An antibody Fv and its variants against a DUF1064 protein

The starting design was an antibody Fv that lay across a largely helical face of its target, a DUF1064 domain-containing protein from Oscillatoriales.

The target sequence: MMINKYHAKGQYYDGHYFGSTLEAKVYHLLKKYDDRLLVHPQLTLVNGKKPWRPITWKPDFYSPVFNQYIEVKGALTTEFKFKMQLINYLNPGMIEDIWFVTRNRSYRWQGIYLMNIDEFQRHLKTQEFKVNRRTSTREKSTL

The starting heavy and light chains: VH: QITLKESGPTLVKPTQTLTLTCTFSGFSLSTLIMGVSWIRQPPGKALEWLASINRDDNKYYNPSLKSRLTVTKDTSKNQVVLTMTNMDPVDTATYYCARDKKGNPDYWGQGTLVTVSS VL: DIQMTQSPSSLSTSVGDRVTITCRASQDILRALAWYQQKPGKAPKLLIYDTFYLKSGVASRFSGSGSGTDFTFTISSLQPEDVATYFCQQNYDEPYTFGQGTKLEIK

Backbone model:
């Protein structure tokens, strides 16, 4: 059993490794809505140029159904804060494409809203309804 | 940079048909969650949503106005067109087009005032 | 149609004060509520969507809260540039409807 620096136990589900119980809970919640959920996608924020390597970011999930990245954070690390500030500077609209989930209570950090898992579950219900309305209407249109 | 601009007549007579064109740049109708919405605001009154159109030509209309409204798109020109029939003085308003992201009009054109009078 | 009712209709307060505007939906709209700012002669500007999320480029002094039928918009410390009319809007069900607005002025 692996223990990370926050004493979280690593878990495997559906062939994916989750470094914390919170991340695993968010996975199961999202899977109820999106069977094509991507786990640990990698994005390049800044292209590399020799001798400098690219700057990348690896959110916890991407949901094609919601067209959203999901970032699960028990604690805001210095690396996380730097990468979010970099994203906001380079691609101001990209923060809107990320949902943030936290362990204890919901809070704001520099305009980013982080939801605890109970609030995130309520948020997903609203988003599912909006997606289902759009999908139903699309089925009525011509090809 | 995302921009939208409304164009068309600023004065129409009662019973005439209004045709407005929204020309936009900086985005495309490339996903189902992205669209263009038409919203109007009579002088001193609340905003009223009229119609929306998305990538797959899905069209959404305010039910109270549906018989009078048609929305179409020309993706090669980055344009969306609103047609509203049988105009009446009560339809005098500023007409806006806006990018609609996940059901939220997030970037708006400057608007065009359309006056309906004899 | 889902009716959106705002309170108050107008508000006059001082720079630095906390501003609170409320919005009530005629039925449960979950969290499908947005807040807009409109200055005279200008198009509306989206500030907050899905009750809680700030639009990119919007100052962190703006916030939203609520769920179901009762929603609150807050400016933590009023700035001179915040003089405007503010609207709520639901996108839960068509037609998407807007509140009548709250005119905010500085004393």
């Amino acid at each position: 059993m692996m223990i990370n620096k926050y004493h979280a136990k690593g878990q495997y589900y559906d062939g994916h490794y989750f470094g914390s119980t919170l991340e695993a809970k968010v996975y199961h919640l999202l899977k109820k809505y999106d069977d094509r959920l991507l786990v640990h996608p990698q994005l390049t924020l800044v292209n590399g140029k020799k001798p400098w390597r690219p700057i990348t970011w690896k959110p916890d999930f991407y949901s094609p159904v919601f067209n959203q990245y999901i970032e699960v954070k028990g604690a805001l690390t210095t690396e996380f804060k730097f990468k979010m500030q970099l994203i906001n500077y380079l691609n101001p609209g990209m923060i809107e494409d990320i949902w943030f989930v936290t362990r204890n209570r919901s809070y704001r950090w520099q305009g980013i809203y982080l939801m605890n898992i109970d609030e995130f579950q309520r948020h997903l219900k609203t988003q599912e309804f909006k997606v289902n309305r759009r999908t139903s209407t699309r089925e009525k249109s011509t090809l | 940079q995302i921009t939208l601009k409304e164009s068309g007549p600023t004065l129409v007579k009662p019973t005439q048909t209004l045709t407005l064109t929204c020309t936009f740049s900086g985005f495309s109708l490339s996903t189902l969650i992205m669209g263009v919405s038409w919203i109007r605001q009579p002088p001193g009154k609340a905003l009223e949503w009229l119609a929306s159109i998305n990538r797959d030509d899905n069209k959404y209309y305010n039910p109270s106005l549906k018989s009078r409204l048609t929305v179409t798109k020309d993706t090669s020109k980055n344009q969306v067109v609103l047609t509203m029939t049988n105009m009446d003085p009560v339809d005098t308003a500023t007409y806006y087009c806006a990018r609609d992201k996940k059901g939220n009009p997030d970037y708006w054109g400057q608007g065009t005032l359309v006056t309906v009078s004899s | 149609d889902i009716q959106m009712t705002q309170s108050p209709s107008s508000l006059s307060t001082s720079v630095g004060d906390r501003v609170t505007i409320t919005c009530r939906a005629s039925q449960d709209i979950l969290r499908a509520l947005a807040w807009y700012q409109q200055k005279p002669g200008k198009a509306p500007k989206l500030l907050i969507y899905d009750t809680f999320y700030l639009k990119s480029g919007v100052a962190s002094r703006f916030s939203g809260s609520g769920s179901g039928t009762d929603f609150t918009f807050t400016i933590s410390s009023l700035q001179p540039e915040d003089v405007a009319t503010y609207f709520c809007q639901q996108n839960y069900d068509e037609p998407y409807t807007f509140g009548q607005g709250t005119k905010l002025e500085i004393k």

Numbering runs sequentially along each chain. The light chain followed the target helix from Glu119 to Arg133 and reached across to target Tyr113 and Met115. Both chains met at target Glu96, and the heavy loops also touched target Asn67 and Arg138. Every structure and outcome here was computed, with no binding experiment behind it. Each mutant was built on, and compared with, the best design so far, the working design.

With serine in place of light Tyr49, the predicted binding outlook was strongly negative. This framework tyrosine had rested against target Glu96, and the mutant could not be placed reliably on the target. Serine keeps a hydroxyl but has no ring, so lost packing was a plausible cause.

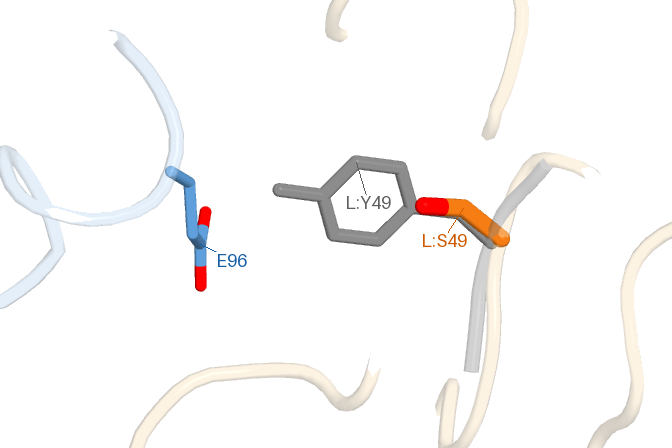
Serine in place of light Tyr49 beside target Glu96, with the old side chain gray, the new one orange and target residues blue. The close-ups each come from a single predicted structure, whose polar contacts are dashed; the discussion ignores those that don't recur across predictions.

When lysine was introduced in place of light Tyr49, the modelled complex was far weaker. A positive charge might seem a natural partner for target Glu96, yet no dependable arrangement emerged. Charge apparently could not stand in for the flat aromatic surface.

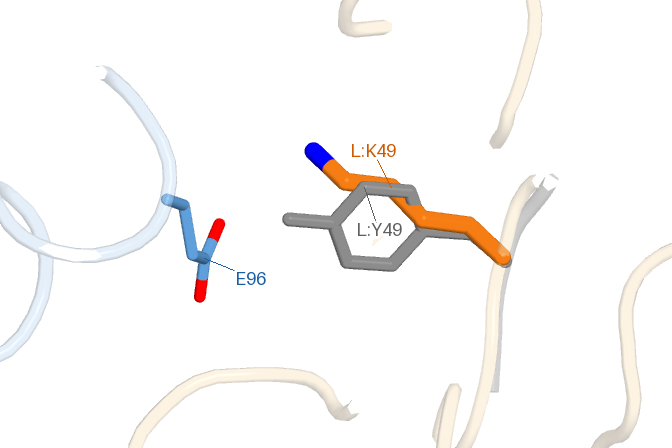
Lysine in place of light Tyr49, beside target Glu96.

Glutamate in place of light Phe52, in CDR-L2, was a large predicted loss for binding. The phenylalanine had lain against target Tyr113 and Met115, while its backbone hydrogen-bonded to target Arg108. The mutant's position was uncertain, but burying a charge against that greasy patch would probably be costly.

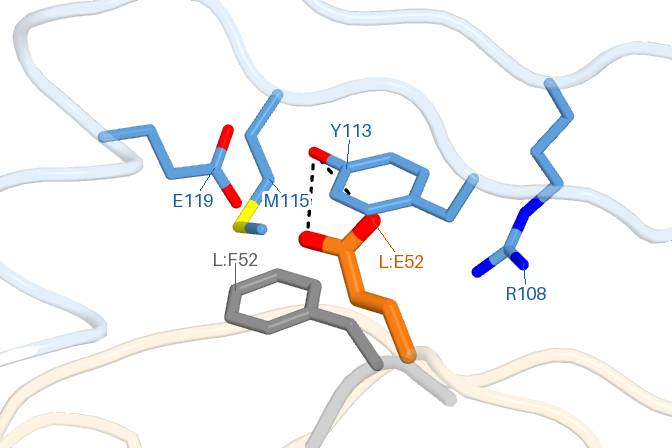
Glutamate in place of light Phe52, with target Arg108, Tyr113, Met115 and Glu119.

The next mutant carried methionine in place of heavy Tyr60, leucine in place of heavy Asn104 and valine in place of light Leu54, and its predicted affinity was far lower. The tyrosine had leaned on target Thr137, while the other two only grazed target Lys130 and Gly111, respectively. With three mutations and no trustworthy structure, the blame could not be assigned.

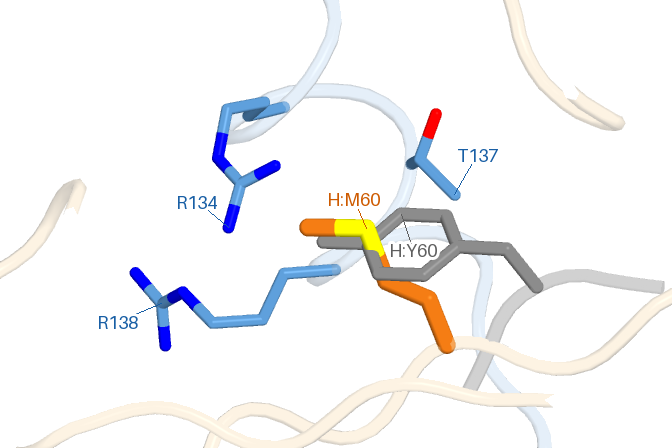
Methionine in place of heavy Tyr60, with target Arg134, Thr137 and Arg138.

For glutamate in place of heavy Lys102, in CDR-H3, the computed strength of binding shrank. The lysine had donated hydrogen bonds to the backbone of target Phe66 and Asn67, which a carboxylate cannot do. Glutamate instead formed a salt bridge with target Lys130. The light chain gained contacts with target Arg133, but the heavy chain lost packing against target Asn67 and Arg138. The new charge pair seemingly did not repay those losses.

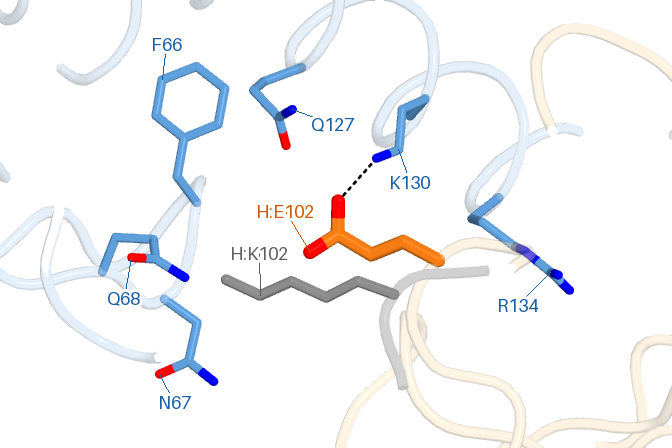
Glutamate in place of heavy Lys102, with target Phe66, Asn67, Gln68 and Lys130.

With lysine in place of light Ser56, the predicted outlook was very poor. This CDR-L2 serine had hydrogen-bonded to the backbone of target Pro92 and nestled against target Glu96, bonding to it through its own backbone. The mutant had no convincing fit, perhaps because a long side chain crowded so close an approach.

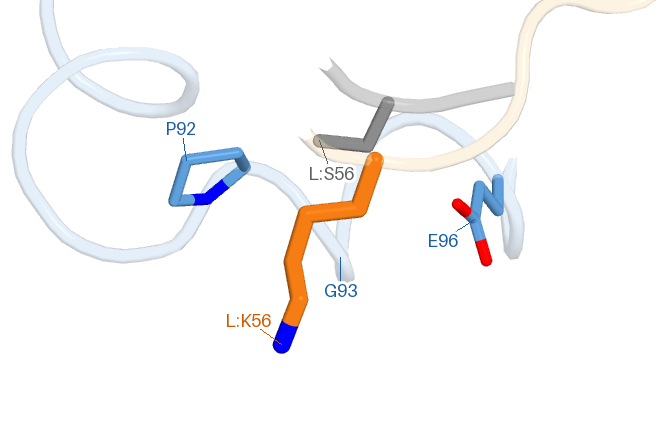
Lysine in place of light Ser56, with target Pro92, Gly93 and Glu96.

When isoleucine was put in place of light Arg31, in CDR-L1, the modelled complex was weaker. Arginine had made a salt bridge and a hydrogen bond with target Glu119, although it sat near the like charge of target Arg122. Isoleucine gave up those bonds and lay against target His123 and Thr126, apparently a poor exchange. The starting design was still the working design.

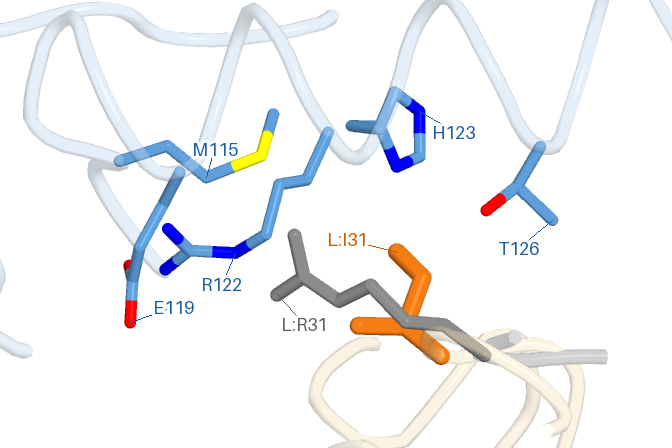
Isoleucine in place of light Arg31, with target Glu119, Arg122, His123 and Thr126.

Glutamine in place of light Asn91, in CDR-L3, was a predicted gain for binding and was carried forward. Both amides only brushed target Lys130, so local contacts did not explain it. Farther away, heavy Asn54 and Asn58 gained hydrogen bonds to the backbone of target Arg134, while heavy-chain packing against target Thr137 and Arg138 fell away. The benefit may have been indirect.

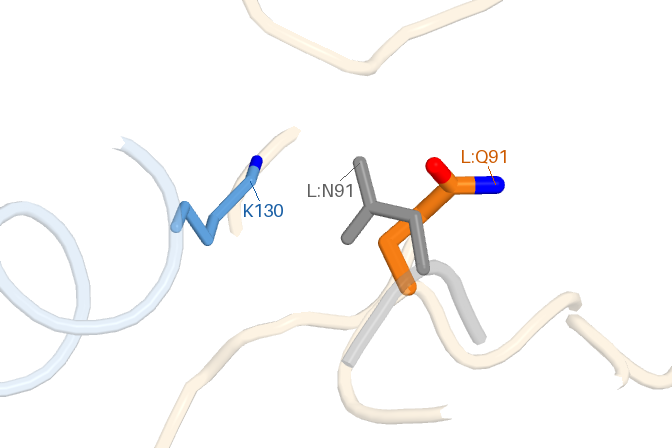
Glutamine in place of light Asn91, near target Lys130.

A mutant with serine in place of light Leu30, threonine in place of light Leu54 and methionine in place of light Ser56 had far lower predicted affinity than the working design. Light Leu30 had touched target Thr126, light Leu54 had made only glancing contacts, and light Ser56 had hydrogen-bonded to target Pro92, Gly93 and Glu96. No reliable complex emerged. Crowding at light position 56 would fit the earlier lysine result, though the other mutations could have contributed.

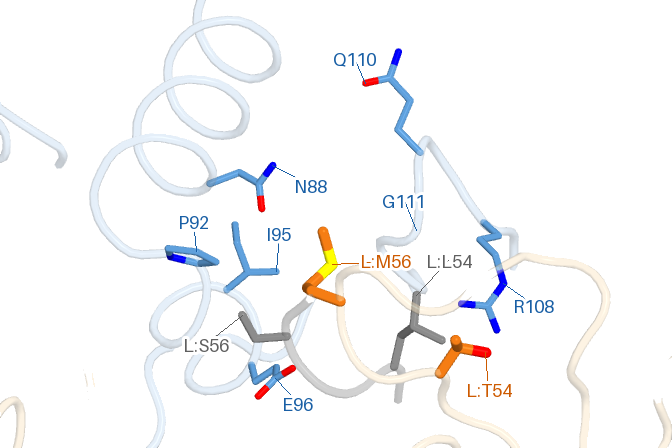
Methionine in place of light Ser56 and threonine in place of light Leu54, with target Pro92, Glu96 and Gly111.

For phenylalanine in place of light Tyr53, in CDR-L2, the computed strength of binding grew, and the mutation joined the working design. Both rings sat against target Met115 and His123, but phenylalanine touched target Tyr113 where tyrosine had touched target Trp99. Removing the hydroxyl probably suited this largely nonpolar patch, even though neighbouring light Phe52 lost touch with target Met115.

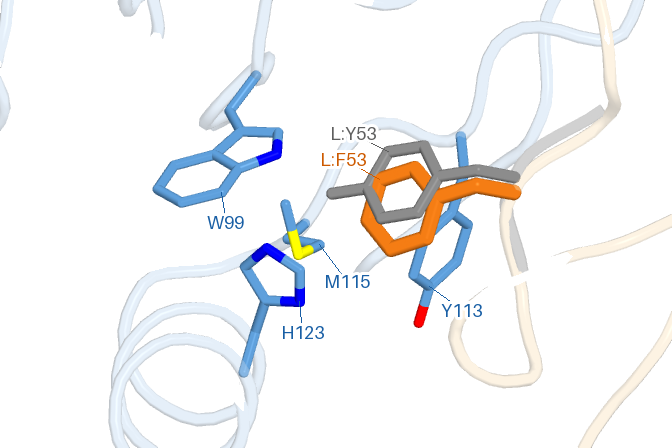
Phenylalanine in place of light Tyr53, with target Trp99, Tyr113, Met115 and His123.

With tryptophan in place of light Glu94, in CDR-L3, the predicted outlook was about neutral, and the mutation was not kept. A salt bridge with target Arg133 disappeared, and tryptophan found no lasting partner. That bridge seemed dispensable, perhaps because light Asp93 paired with the same arginine.

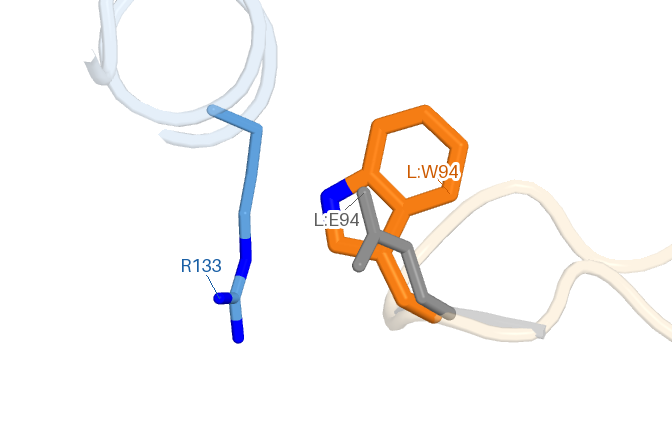
Tryptophan in place of light Glu94, near target Arg133.

When tyrosine in place of heavy Asn58, asparagine in place of light Tyr49 and methionine in place of light Phe52 were introduced together, the modelled complex was weaker, and they were set aside. The new tyrosine engaged target Arg138 instead of the backbone of target Arg134. Methionine preserved the contacts with target Arg108 and Tyr113, while asparagine lost the packing against target Glu96. That loss echoed the other replacements of light Tyr49, but was not tested alone.

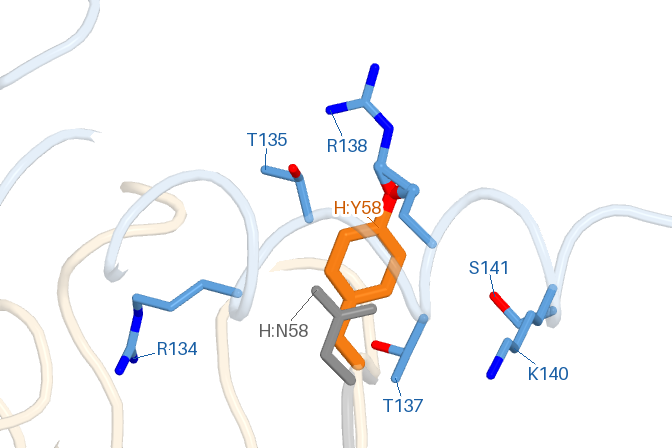
Tyrosine in place of heavy Asn58, with target Arg134, Thr137 and Arg138.

Phenylalanine in place of heavy Tyr60, with leucines in place of light Arg31 and light Tyr92, was a predicted gain, and all three entered the working design. The phenylalanine gave up hydrogen bonds to the target backbone and lay against target Arg133, Arg134 and Arg138. Light Leu92 kept the contact with target Phe129. Light Leu31 lost the bridge to target Glu119 but fitted along target Arg122, His123 and Thr126, and light Asp28 gained a salt bridge with that arginine. Isoleucine at light position 31 had also removed the like charge, so that relief alone was an unlikely explanation. Leucine, unlike isoleucine, kept the backbone hydrogen bond to target Thr126, but the companion mutations or the changed background could equally have mattered.

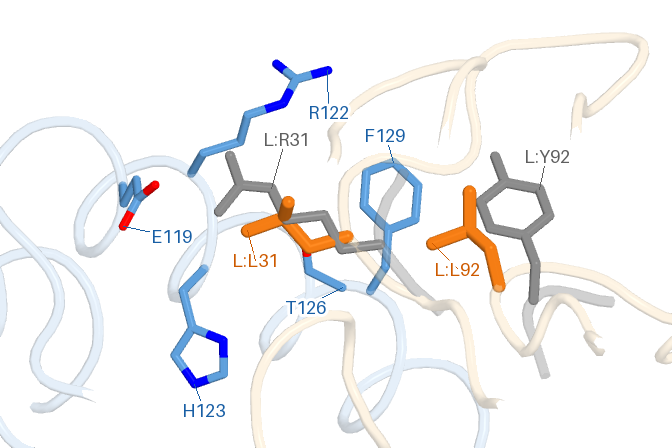
Leucines in place of light Arg31 and light Tyr92, with target Glu119, Arg122, His123, Thr126 and Phe129.

The mutant with histidine in place of heavy Ile33, in CDR-H1, had predicted affinity similar to the working design's and was not kept. Isoleucine had touched target Asn67. Histidine instead hydrogen-bonded to the backbone of target Val65 and met target Phe66 and Val131, apparently an even trade.

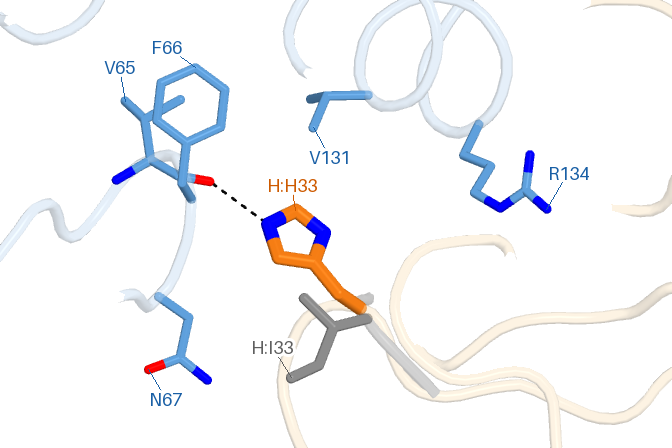
Histidine in place of heavy Ile33, with target Val65, Phe66, Asn67 and Val131.

The best design overall carried heavy Phe60 and light Leu31, Phe53, Gln91 and Leu92. It was predicted to bind far better than the start, with a confidently modelled interface.

Its sequence: VH: QITLKESGPTLVKPTQTLTLTCTFSGFSLSTLIMGVSWIRQPPGKALEWLASINRDDNKFYNPSLKSRLTVTKDTSKNQVVLTMTNMDPVDTATYYCARDKKGNPDYWGQGTLVTVSS VL: DIQMTQSPSSLSTSVGDRVTITCRASQDILLALAWYQQKPGKAPKLLIYDTFFLKSGVASRFSGSGSGTDFTFTISSLQPEDVATYFCQQQLDEPYTFGQGTKLEIK

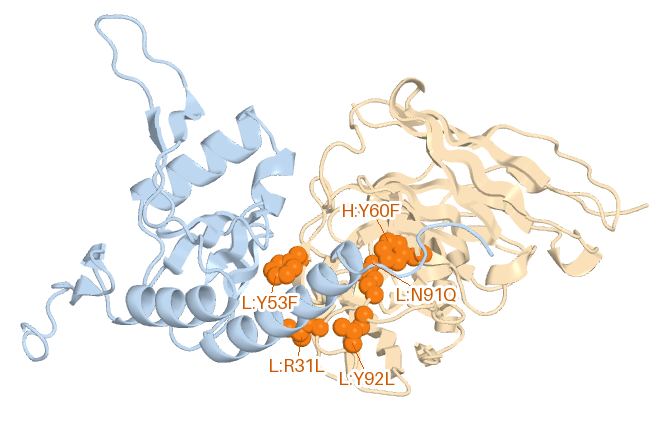
The final complex, with the target pale blue, the antibody pale orange and the side chains that differ from the start as orange spheres.

So what did this target want? The predictions favored nonpolar rings at light 52 and 53, over the patch formed by target Tyr113, Met115 and His123. Around target Glu96 they favored tyrosine at light 49 and a small serine at light 56, alongside salt bridges from heavy Lys101 and light Lys55, which were never varied. They preferred lysine at heavy 102, donating hydrogen bonds to the target backbone, and glutamine at light 91. Along the target helix, leucines at light 31 and 92 with phenylalanine at heavy 60 were favored as a set, while light-chain aspartates met target Arg122, Lys130 and Arg133. Heavy 33 and light 94 each tolerated the one change tried. The predictions argued against losing the ring at light 49, putting an acid at light 52 or heavy 102, introducing isoleucine alone at light 31, and lengthening the side chain at light 56.